# Side-chain requirements at the interface of a minibinder and a snake cystatin

The starting design was a helical minibinder of 85 residues that lay with its second and third helices against a cystatin from Colubroidea. All structures and changes in binding described here were predicted by computation, and none was measured.

Target sequence: IPGGLSPRDVTDPDVQEAAAFAVEKYNAGSKNDYYFKERRVVEAQSQVVSGVKYYLMMELLKTTCKKTVGRPKGYQEIQNCNLPPENQQEEITCRFEVWSRPWLPSTSLTK

Starting design: NEDDLPLDMTFEERQIMYRAFGPDPGSLTDEEIAIVLRNAARLLDRLEARGRQNSLEYAFYLDRFLFFFRLLRERRREKARRARQ

Folding the sequences together gives this model.
Amino acid sequence: IPGGLSPRDVTDPDVQEAAAFAVEKYNAGSKNDYYFKERRVVEAQSQVVSGVKYYLMMELLKTTCKKTVGRPKGYQEIQNCNLPPENQQEEITCRFEVWSRPWLPSTSLTK
Amino acid sequence: NEDDLPLDMTFEERQIMYRAFGPDPGSLTDEEIAIVLRNAARLLDRLEARGRQNSLEYAFYLDRFLFFFRLLRERRREKARRARQ
């Protein structure tokens, strides 16, 4: 099916980049006081639709890094955050839609 | 077919598209690739709106779109990596 949904390898650099963007935007929009970092991308699909739209299912883990009023942490800083002890870890599963249009100055999160 | 290109494409953009579809697509700058991607995406949208997803034109522009999309993302990742060092 031309231009339809295509399964993607979660190790693909384009998928990894979309996942990093999703983590940053999730944290920016979240009301939680703590950063959540990427545990893994469970599943990825893409679709050519005026750009490339990625559909990601991701597992995120709550970290011990508290959000401050200063500059928000970027993906690499978020991934460096420590986790609480195993018996206190909180995992969530989220679905993200990331729309990449490289001719525009920024990527957008549609979900 | 002659209606495949966007009507609002400038002469310069049209020349960039012709170069992109020629023998040395790697010679395009990142800015030129962005122009190619924008116009190829518009052409794909136009063909989809007309129900021509199974045409040879669609297959051609889809293939070229994906090629340049991947190329631009790779180049921008490398640029970002260098900026962090």

The binder's Ala34, Leu37, Arg38, Ala41 and Phe65 surrounded Trp103 in a target loop, while its Leu37, Phe69, Leu72 and Arg76 met the adjacent Pro102. Binder Asp45, Leu62, Phe65 and Leu66 covered a second target segment, from Val48 to Val52. Further along helix 3, binder Arg73 and Arg77 formed salt bridges with an acidic patch on the target's helix. Each mutant was made from, and compared with, the best design so far, termed the template.

## The surface between target Val48 and Trp103

The first mutant combined alanine 34 to glutamate, phenylalanine 65 to leucine and glutamate 74 to phenylalanine. Its affinity was estimated to be far lower than the template's. Binder Ala34 had touched target Trp103, Phe65 had spanned target Val48, Gly51, Val52 and Trp103, and Glu74 had lacked a stable partner. No reliable complex emerged to show which swap mattered.

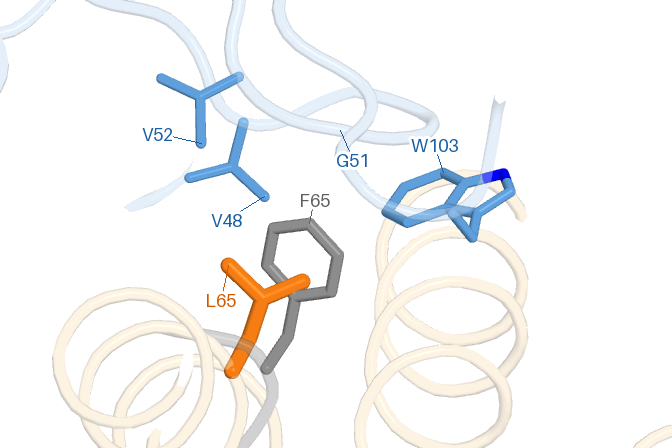
Phenylalanine 65 to leucine, with the old side chain in gray, the new in orange, and target Val48, Gly51, Val52 and Trp103 in blue. Only one of the repeated predictions is pictured each time, with dashes for its possible hydrogen bonds; a bond that most other predictions lack is treated as absent in the text.

When introduced alone, phenylalanine 65 to leucine was predicted to impair binding severely, again leaving the binder's placement uncertain. Leucine is hydrophobic but lacks the broad, flat ring, which was probably needed to reach both target segments at once.

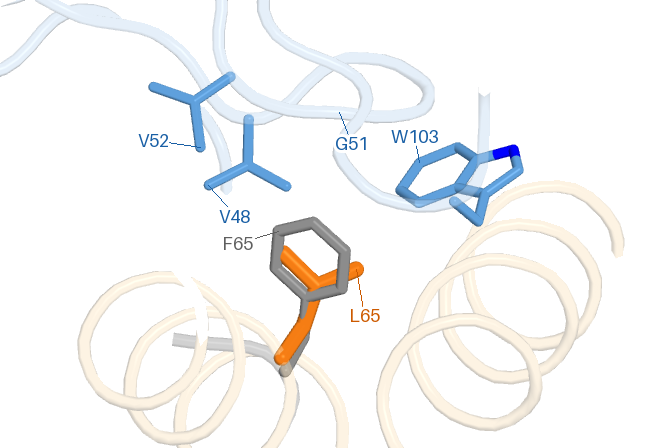
Phenylalanine 65 to leucine, overlaid on the template's pose, with target Val48, Gly51, Val52 and Trp103.

Together, arginine 38 to alanine, leucine 62 to arginine and phenylalanine 65 to tyrosine pushed modelled binding sharply downward. The swaps shortened a side chain lying against target Trp103, put a charge beside target Val48 and added a hydroxyl to the bridging ring. Without a dependable model of the complex, their effects could not be separated.

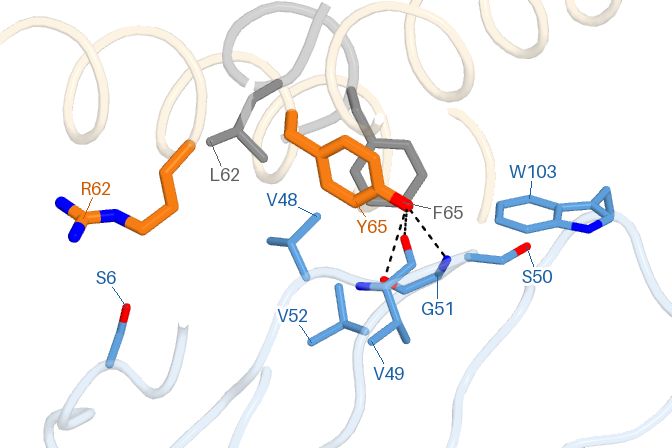
Phenylalanine 65 to tyrosine and leucine 62 to arginine, near target Ser6, Val48 to Val52, and Trp103.

For phenylalanine 65 to tyrosine by itself, estimated affinity was far below the template's, and no bound arrangement could be trusted. Aromatic character was therefore not enough. The largely nonpolar site around target Gly51 and Val52 may have offered the hydroxyl neither room nor a hydrogen-bonding partner.

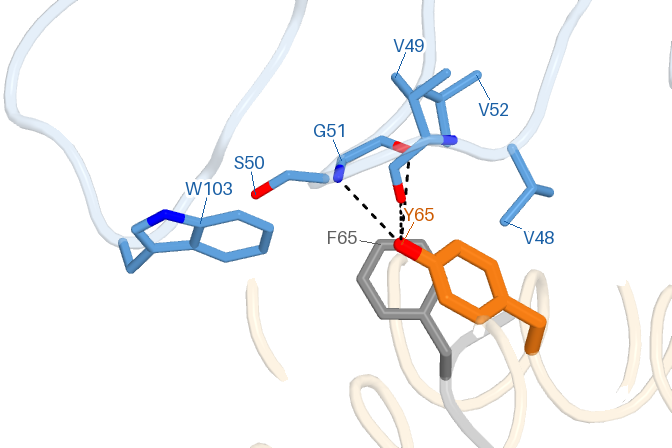
Phenylalanine 65 to tyrosine, beside target Val48 to Val52 and Trp103.

## Helix 2 and its neighbours

Introducing glutamate 48 to lysine was predicted to improve binding greatly, and this mutant became the template. The binder's glutamate had only grazed target Val48, and the lysine made no lasting contact. Elsewhere, however, binder Gln53 gained a hydrogen bond to the backbone of target Pro2, and binder Leu62 reached target Gly3. The charge reversal may have acted indirectly, by settling the binder against the target's N-terminus.

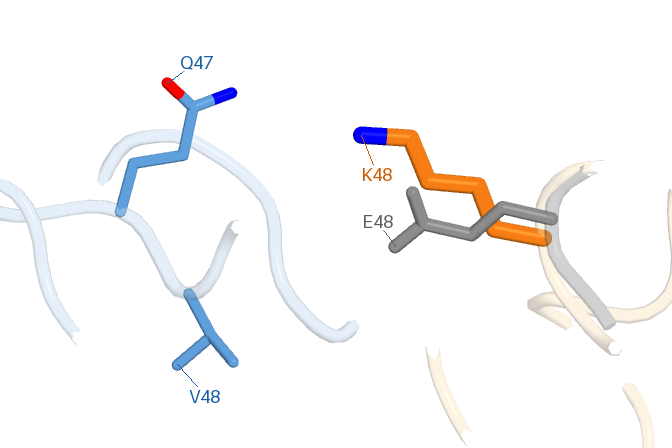
Glutamate 48 to lysine in the binder, with target Gln47 and Val48.

On this Lys48 template, alanine 41 to glutamate drove predicted binding steeply downward, and the complex became ill defined. The alanine's methyl group had rested against target Trp103. A longer, charged side chain would plausibly have crowded that ring and been costly to remove from water.

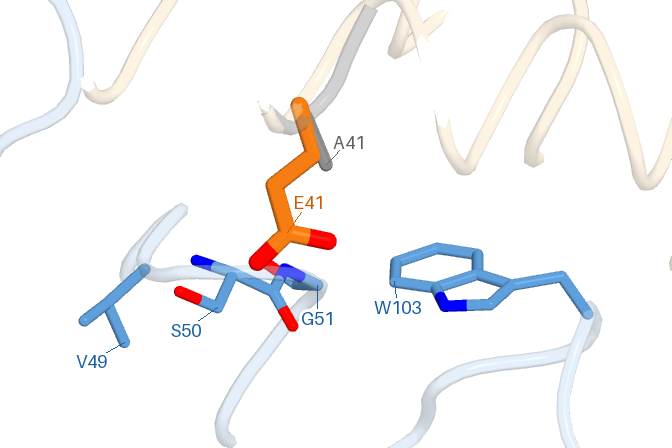
Alanine 41 to glutamate, overlaid on the template's pose, with target Val49, Ser50, Gly51 and Trp103.

The mutant carrying arginine 38 to phenylalanine, leucine 44 to lysine and glutamine 53 to lysine had a much lower estimated affinity than the template. The original residues had respectively contacted target Trp103, brushed target Val48 and hydrogen-bonded to target Pro2. The mutant could not be placed reliably, and disturbance at any of these sites might have been responsible.

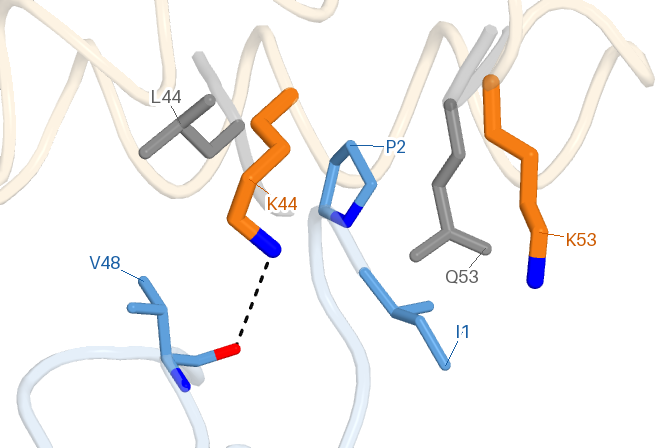
Glutamine 53 to lysine and leucine 44 to lysine, with target Ile1, Pro2 and Val48.

When introduced together, leucine 37 to alanine, lysine 48 to leucine and leucine 72 to alanine were computed to weaken binding greatly, leaving no credible complex. Binder Leu37 and Leu72 had covered target Trp103 and Pro102, respectively. Alanines probably left that loop poorly enclosed, although the loss of binder Lys48 could also have contributed.

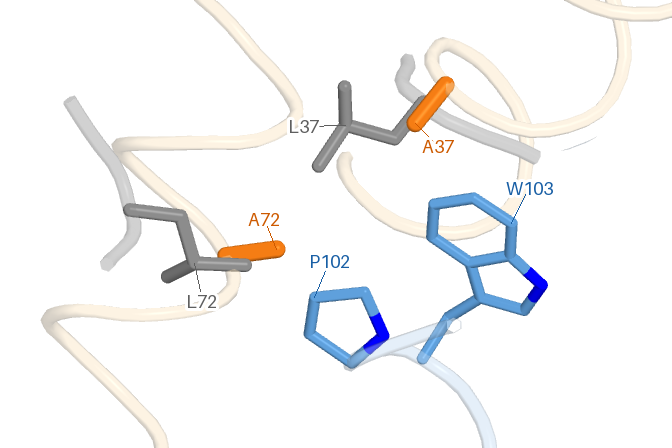
Leucine 37 to alanine and leucine 72 to alanine, around target Pro102 and Trp103.

## Helix 3 and the target's N-terminal region

Glutamine 53 to phenylalanine, leucine 66 to phenylalanine and arginine 70 to glycine jointly sent expected binding far downward. The binder's position became uncertain. Removing its Arg70 should have eased repulsion from target Arg8, but glycine tends to destabilise helices. In addition, binder Phe53 had no side-chain donor for the backbone of target Pro2, and Phe66 added bulk near target Val48.

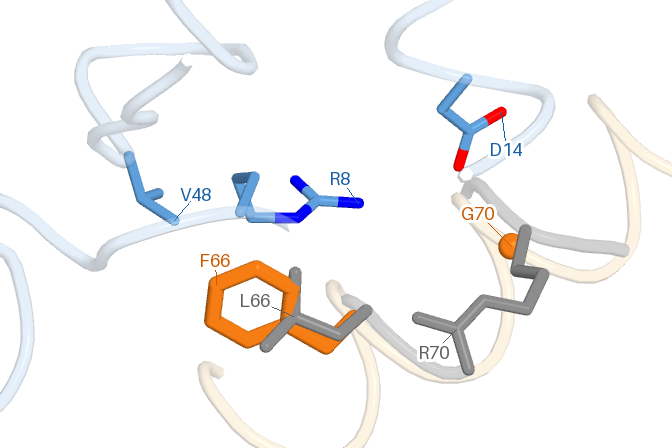
Leucine 66 to phenylalanine and arginine 70 to glycine, with target Arg8, Asp14 and Val48.

With leucine 5 to phenylalanine, alanine 34 to valine and leucine 62 to arginine, affinity was estimated to be far below the template's. Binder Leu5 had made no persistent contact, Ala34 had adjoined target Trp103, and Leu62 had nestled against target Pro2, Gly3 and Val48. Arginine seemed ill suited to that uncharged patch, but it was not tested alone and the new contacts were unresolved.

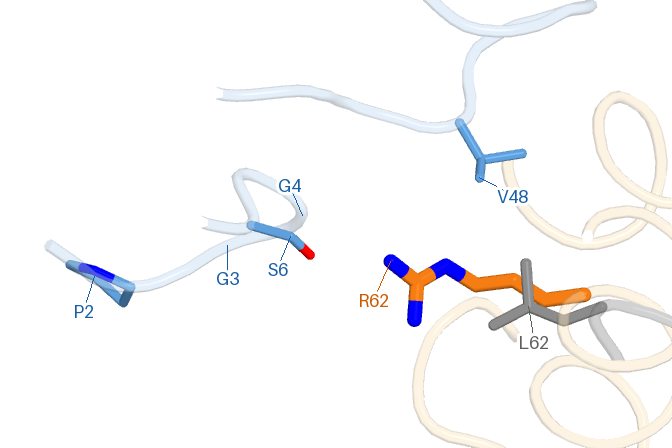
Leucine 62 to arginine, among target Pro2, Gly3, Gly4, Ser6 and Val48.

As a single swap, tyrosine 58 to methionine was predicted to impair binding, though less drastically. The tyrosine had lain against target Pro2, whereas methionine found no stable partner. Binder Gln53 also lost its hydrogen bond to that proline, and binder Asp45 and Phe65 lost their packing with target Ser50 and Val52, respectively. Aromatic rings pair well with proline, and this pairing may have steadied the wider interface.

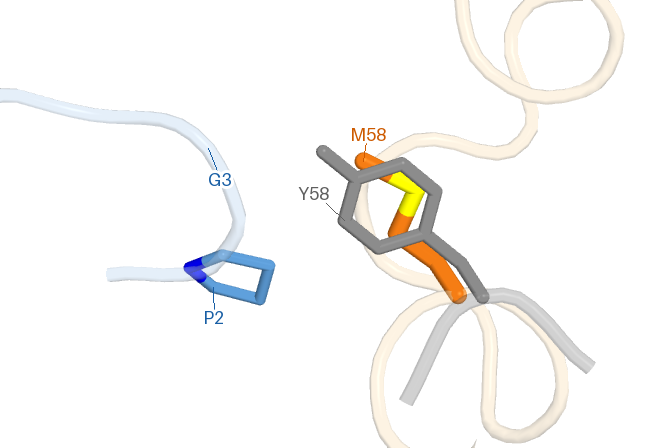
Tyrosine 58 to methionine, beside target Pro2 and Gly3.

Combining alanine 34 to asparagine, tyrosine 58 to aspartate and leucine 62 to phenylalanine pushed computed binding strongly downward, with no convincing bound structure. Polar groups replaced the side chains lying against target Trp103 and Pro2, and a rigid ring replaced the leucine beside target Gly3. Either lost nonpolar contact or crowding could have accounted for the result.

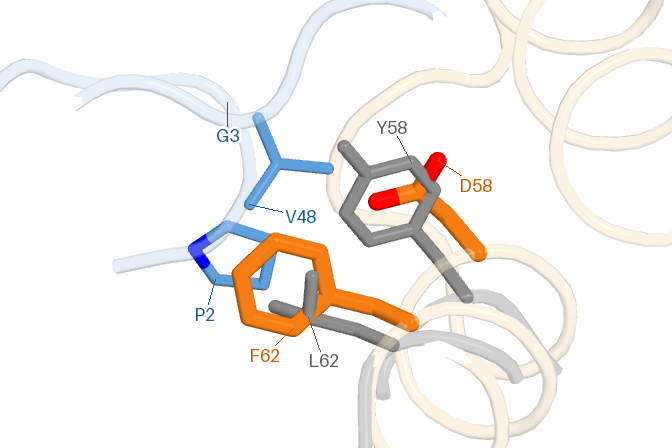
Leucine 62 to phenylalanine and tyrosine 58 to aspartate, with target Pro2, Gly3 and Val48.

## The target's acidic patch and the interface centre

A mutant with glutamine 53 to phenylalanine, phenylalanine 65 to threonine and arginine 73 to tyrosine was estimated to bind far more weakly than the template, and its orientation was unresolved. It lacked the side chains that had hydrogen-bonded to target Pro2 and formed a salt bridge with target Glu17. Given the earlier single swaps at binder position 65, the small, polar threonine was also a likely cause.

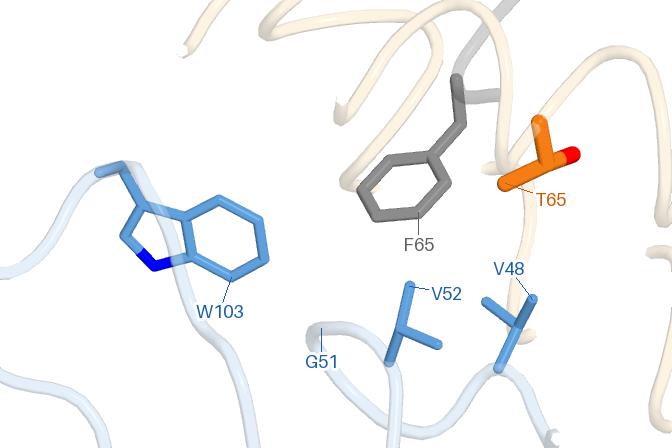
Phenylalanine 65 to threonine, with target Val48, Gly51, Val52 and Trp103.

Introduced as a set, alanine 41 to isoleucine, leucine 66 to lysine and arginine 77 to glutamate severely impaired predicted binding. Binder Arg77 had paired with target Asp14 and Glu17, which a glutamate would be expected to repel. Added bulk beside target Trp103 and a charge near target Val48 were further possible causes, though no trustworthy structure was available to distinguish them.

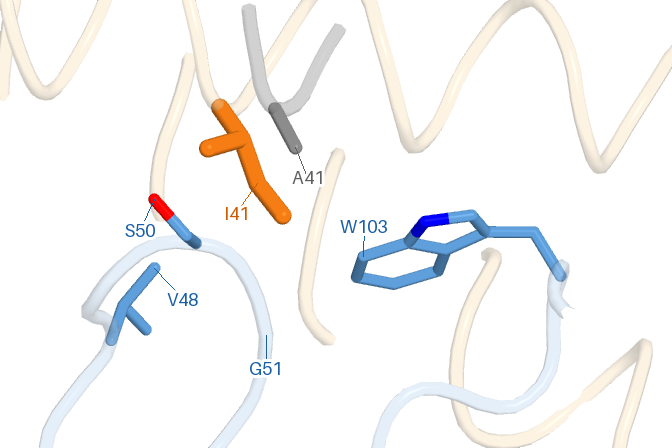
Alanine 41 to isoleucine, with target Val48, Ser50, Gly51 and Trp103.

## The target loops bearing Pro102 and Ser50

Alanine 34 to leucine, arginine 38 to histidine and leucine 72 to isoleucine together pushed modelled binding strongly upward, and all three joined Lys48 in the template. Binder Leu34 reached target Pro102 as well as Trp103, while His38 and Ile72 preserved the contacts with target Trp103 and Pro102, respectively. Binder Arg70 also gained a salt bridge to target Asp12. Fuller nonpolar cover of the loop was a plausible explanation, but no single swap could be credited.

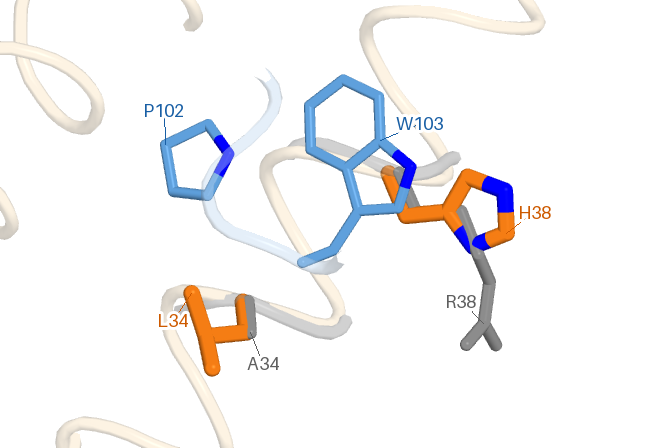
Alanine 34 to leucine and arginine 38 to histidine, around target Pro102 and Trp103.

For leucine 34 to isoleucine, leucine 44 to isoleucine and phenylalanine 65 to leucine, estimated affinity was far lower than that of the new template. Binder Ile34 kept the same partners, and Ile44 only skimmed the target. Binder Leu65, however, touched target Ser50 and Gly51 without reaching Val48, Val52 or Trp103, supporting the idea that the ring bridged the two segments. Binder Asp45 and Gln53 also lost their hydrogen bonds to the target backbone. New contacts from binder Leu66, Phe69 and Arg73 to target Val48, Tyr54 and Asp14, respectively, evidently did not compensate.

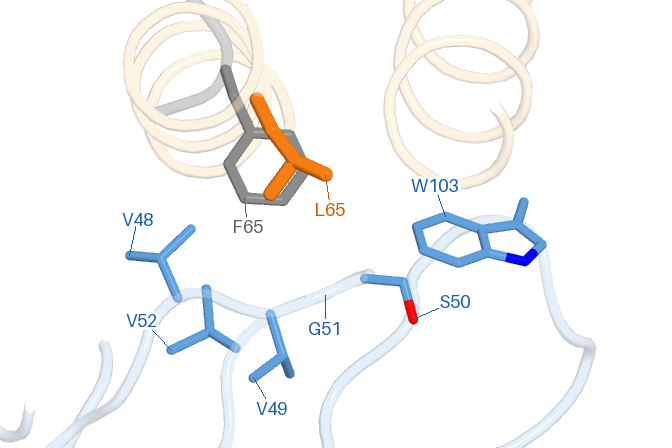
Phenylalanine 65 to leucine, with target Val48 to Val52 and Trp103.

When placed in the template, leucine 34 to asparagine, leucine 37 to alanine and phenylalanine 69 to asparagine were predicted to impair binding greatly. All three original side chains had contacted target Pro102, and the phenylalanine had also met target Val52 and Ser100. No well-defined complex remained, perhaps because small or polar replacements dismantled the hydrophobic cradle around the loop.

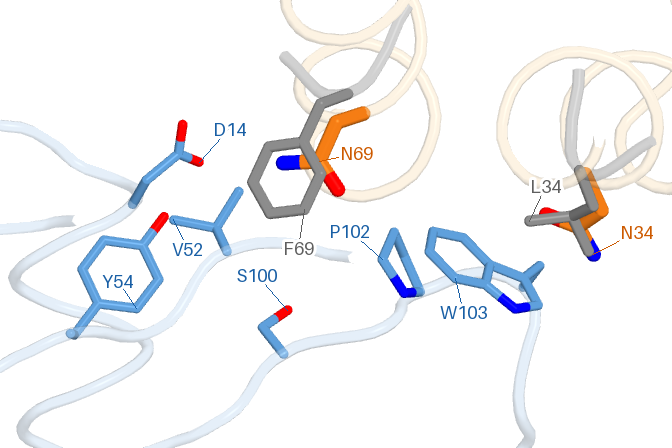
Phenylalanine 69 to asparagine and leucine 34 to asparagine, with target Asp14, Val52, Tyr54, Ser100, Pro102 and Trp103.

Aspartate 45 to asparagine moved expected binding sharply downward and left the bound geometry in doubt. The aspartate had hydrogen-bonded to both the backbone and the side chain of target Ser50. Asparagine is similar in size but neutral, with a donor in place of one acceptor oxygen, which suggested that this site depended on the carboxylate.

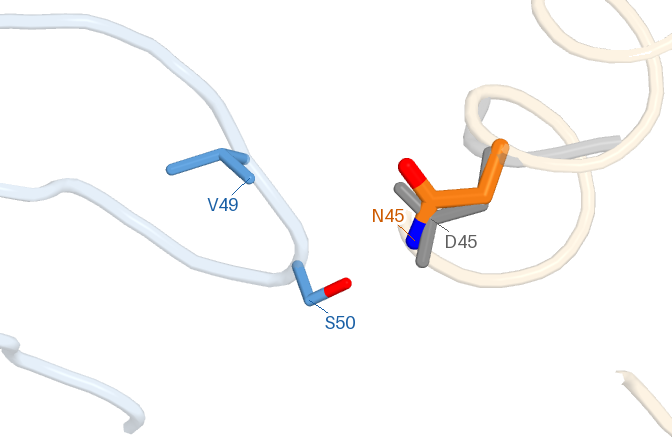
Aspartate 45 to asparagine, overlaid on the template's pose, with target Val49 and Ser50.

## The interface as a whole

The best design carried alanine 34 to leucine, arginine 38 to histidine, glutamate 48 to lysine and leucine 72 to isoleucine. It was predicted to bind far better than the starting design, and its interface was modelled with confidence.

Final design: NEDDLPLDMTFEERQIMYRAFGPDPGSLTDEEILIVLHNAARLLDRLKARGRQNSLEYAFYLDRFLFFFRLIRERRREKARRARQ

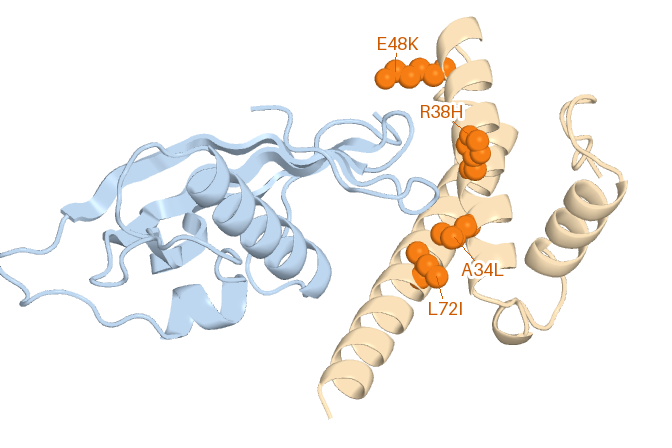
The final complex, with the target in pale blue, the binder in pale orange and the side chains that differ from the start as orange spheres.

The predictions favoured a close, largely nonpolar enclosure of target Pro102 and Trp103, formed by binder Leu34, Leu37, His38, Ala41, Phe69 and Ile72. Single swaps gave the firmest guidance for the binder: phenylalanine at 65 to bridge the target segments, a small residue at 41, a carboxylate at 45 for target Ser50, tyrosine at 58 for target Pro2, and lysine rather than glutamate at 48. The favoured design also held the target's N-terminus through binder Gln53 and Leu62, and its acidic patch through binder Arg70, Arg73 and Arg77, although these positions were varied only in combination.

The predictions argued against leucine or tyrosine at 65, glutamate at 41, asparagine at 45 and methionine at 58. More tentatively, they disfavoured trimming the hydrophobic residues around target Pro102 or making them polar, placing a charge at binder position 62, and presenting an acidic side chain to the target's helix.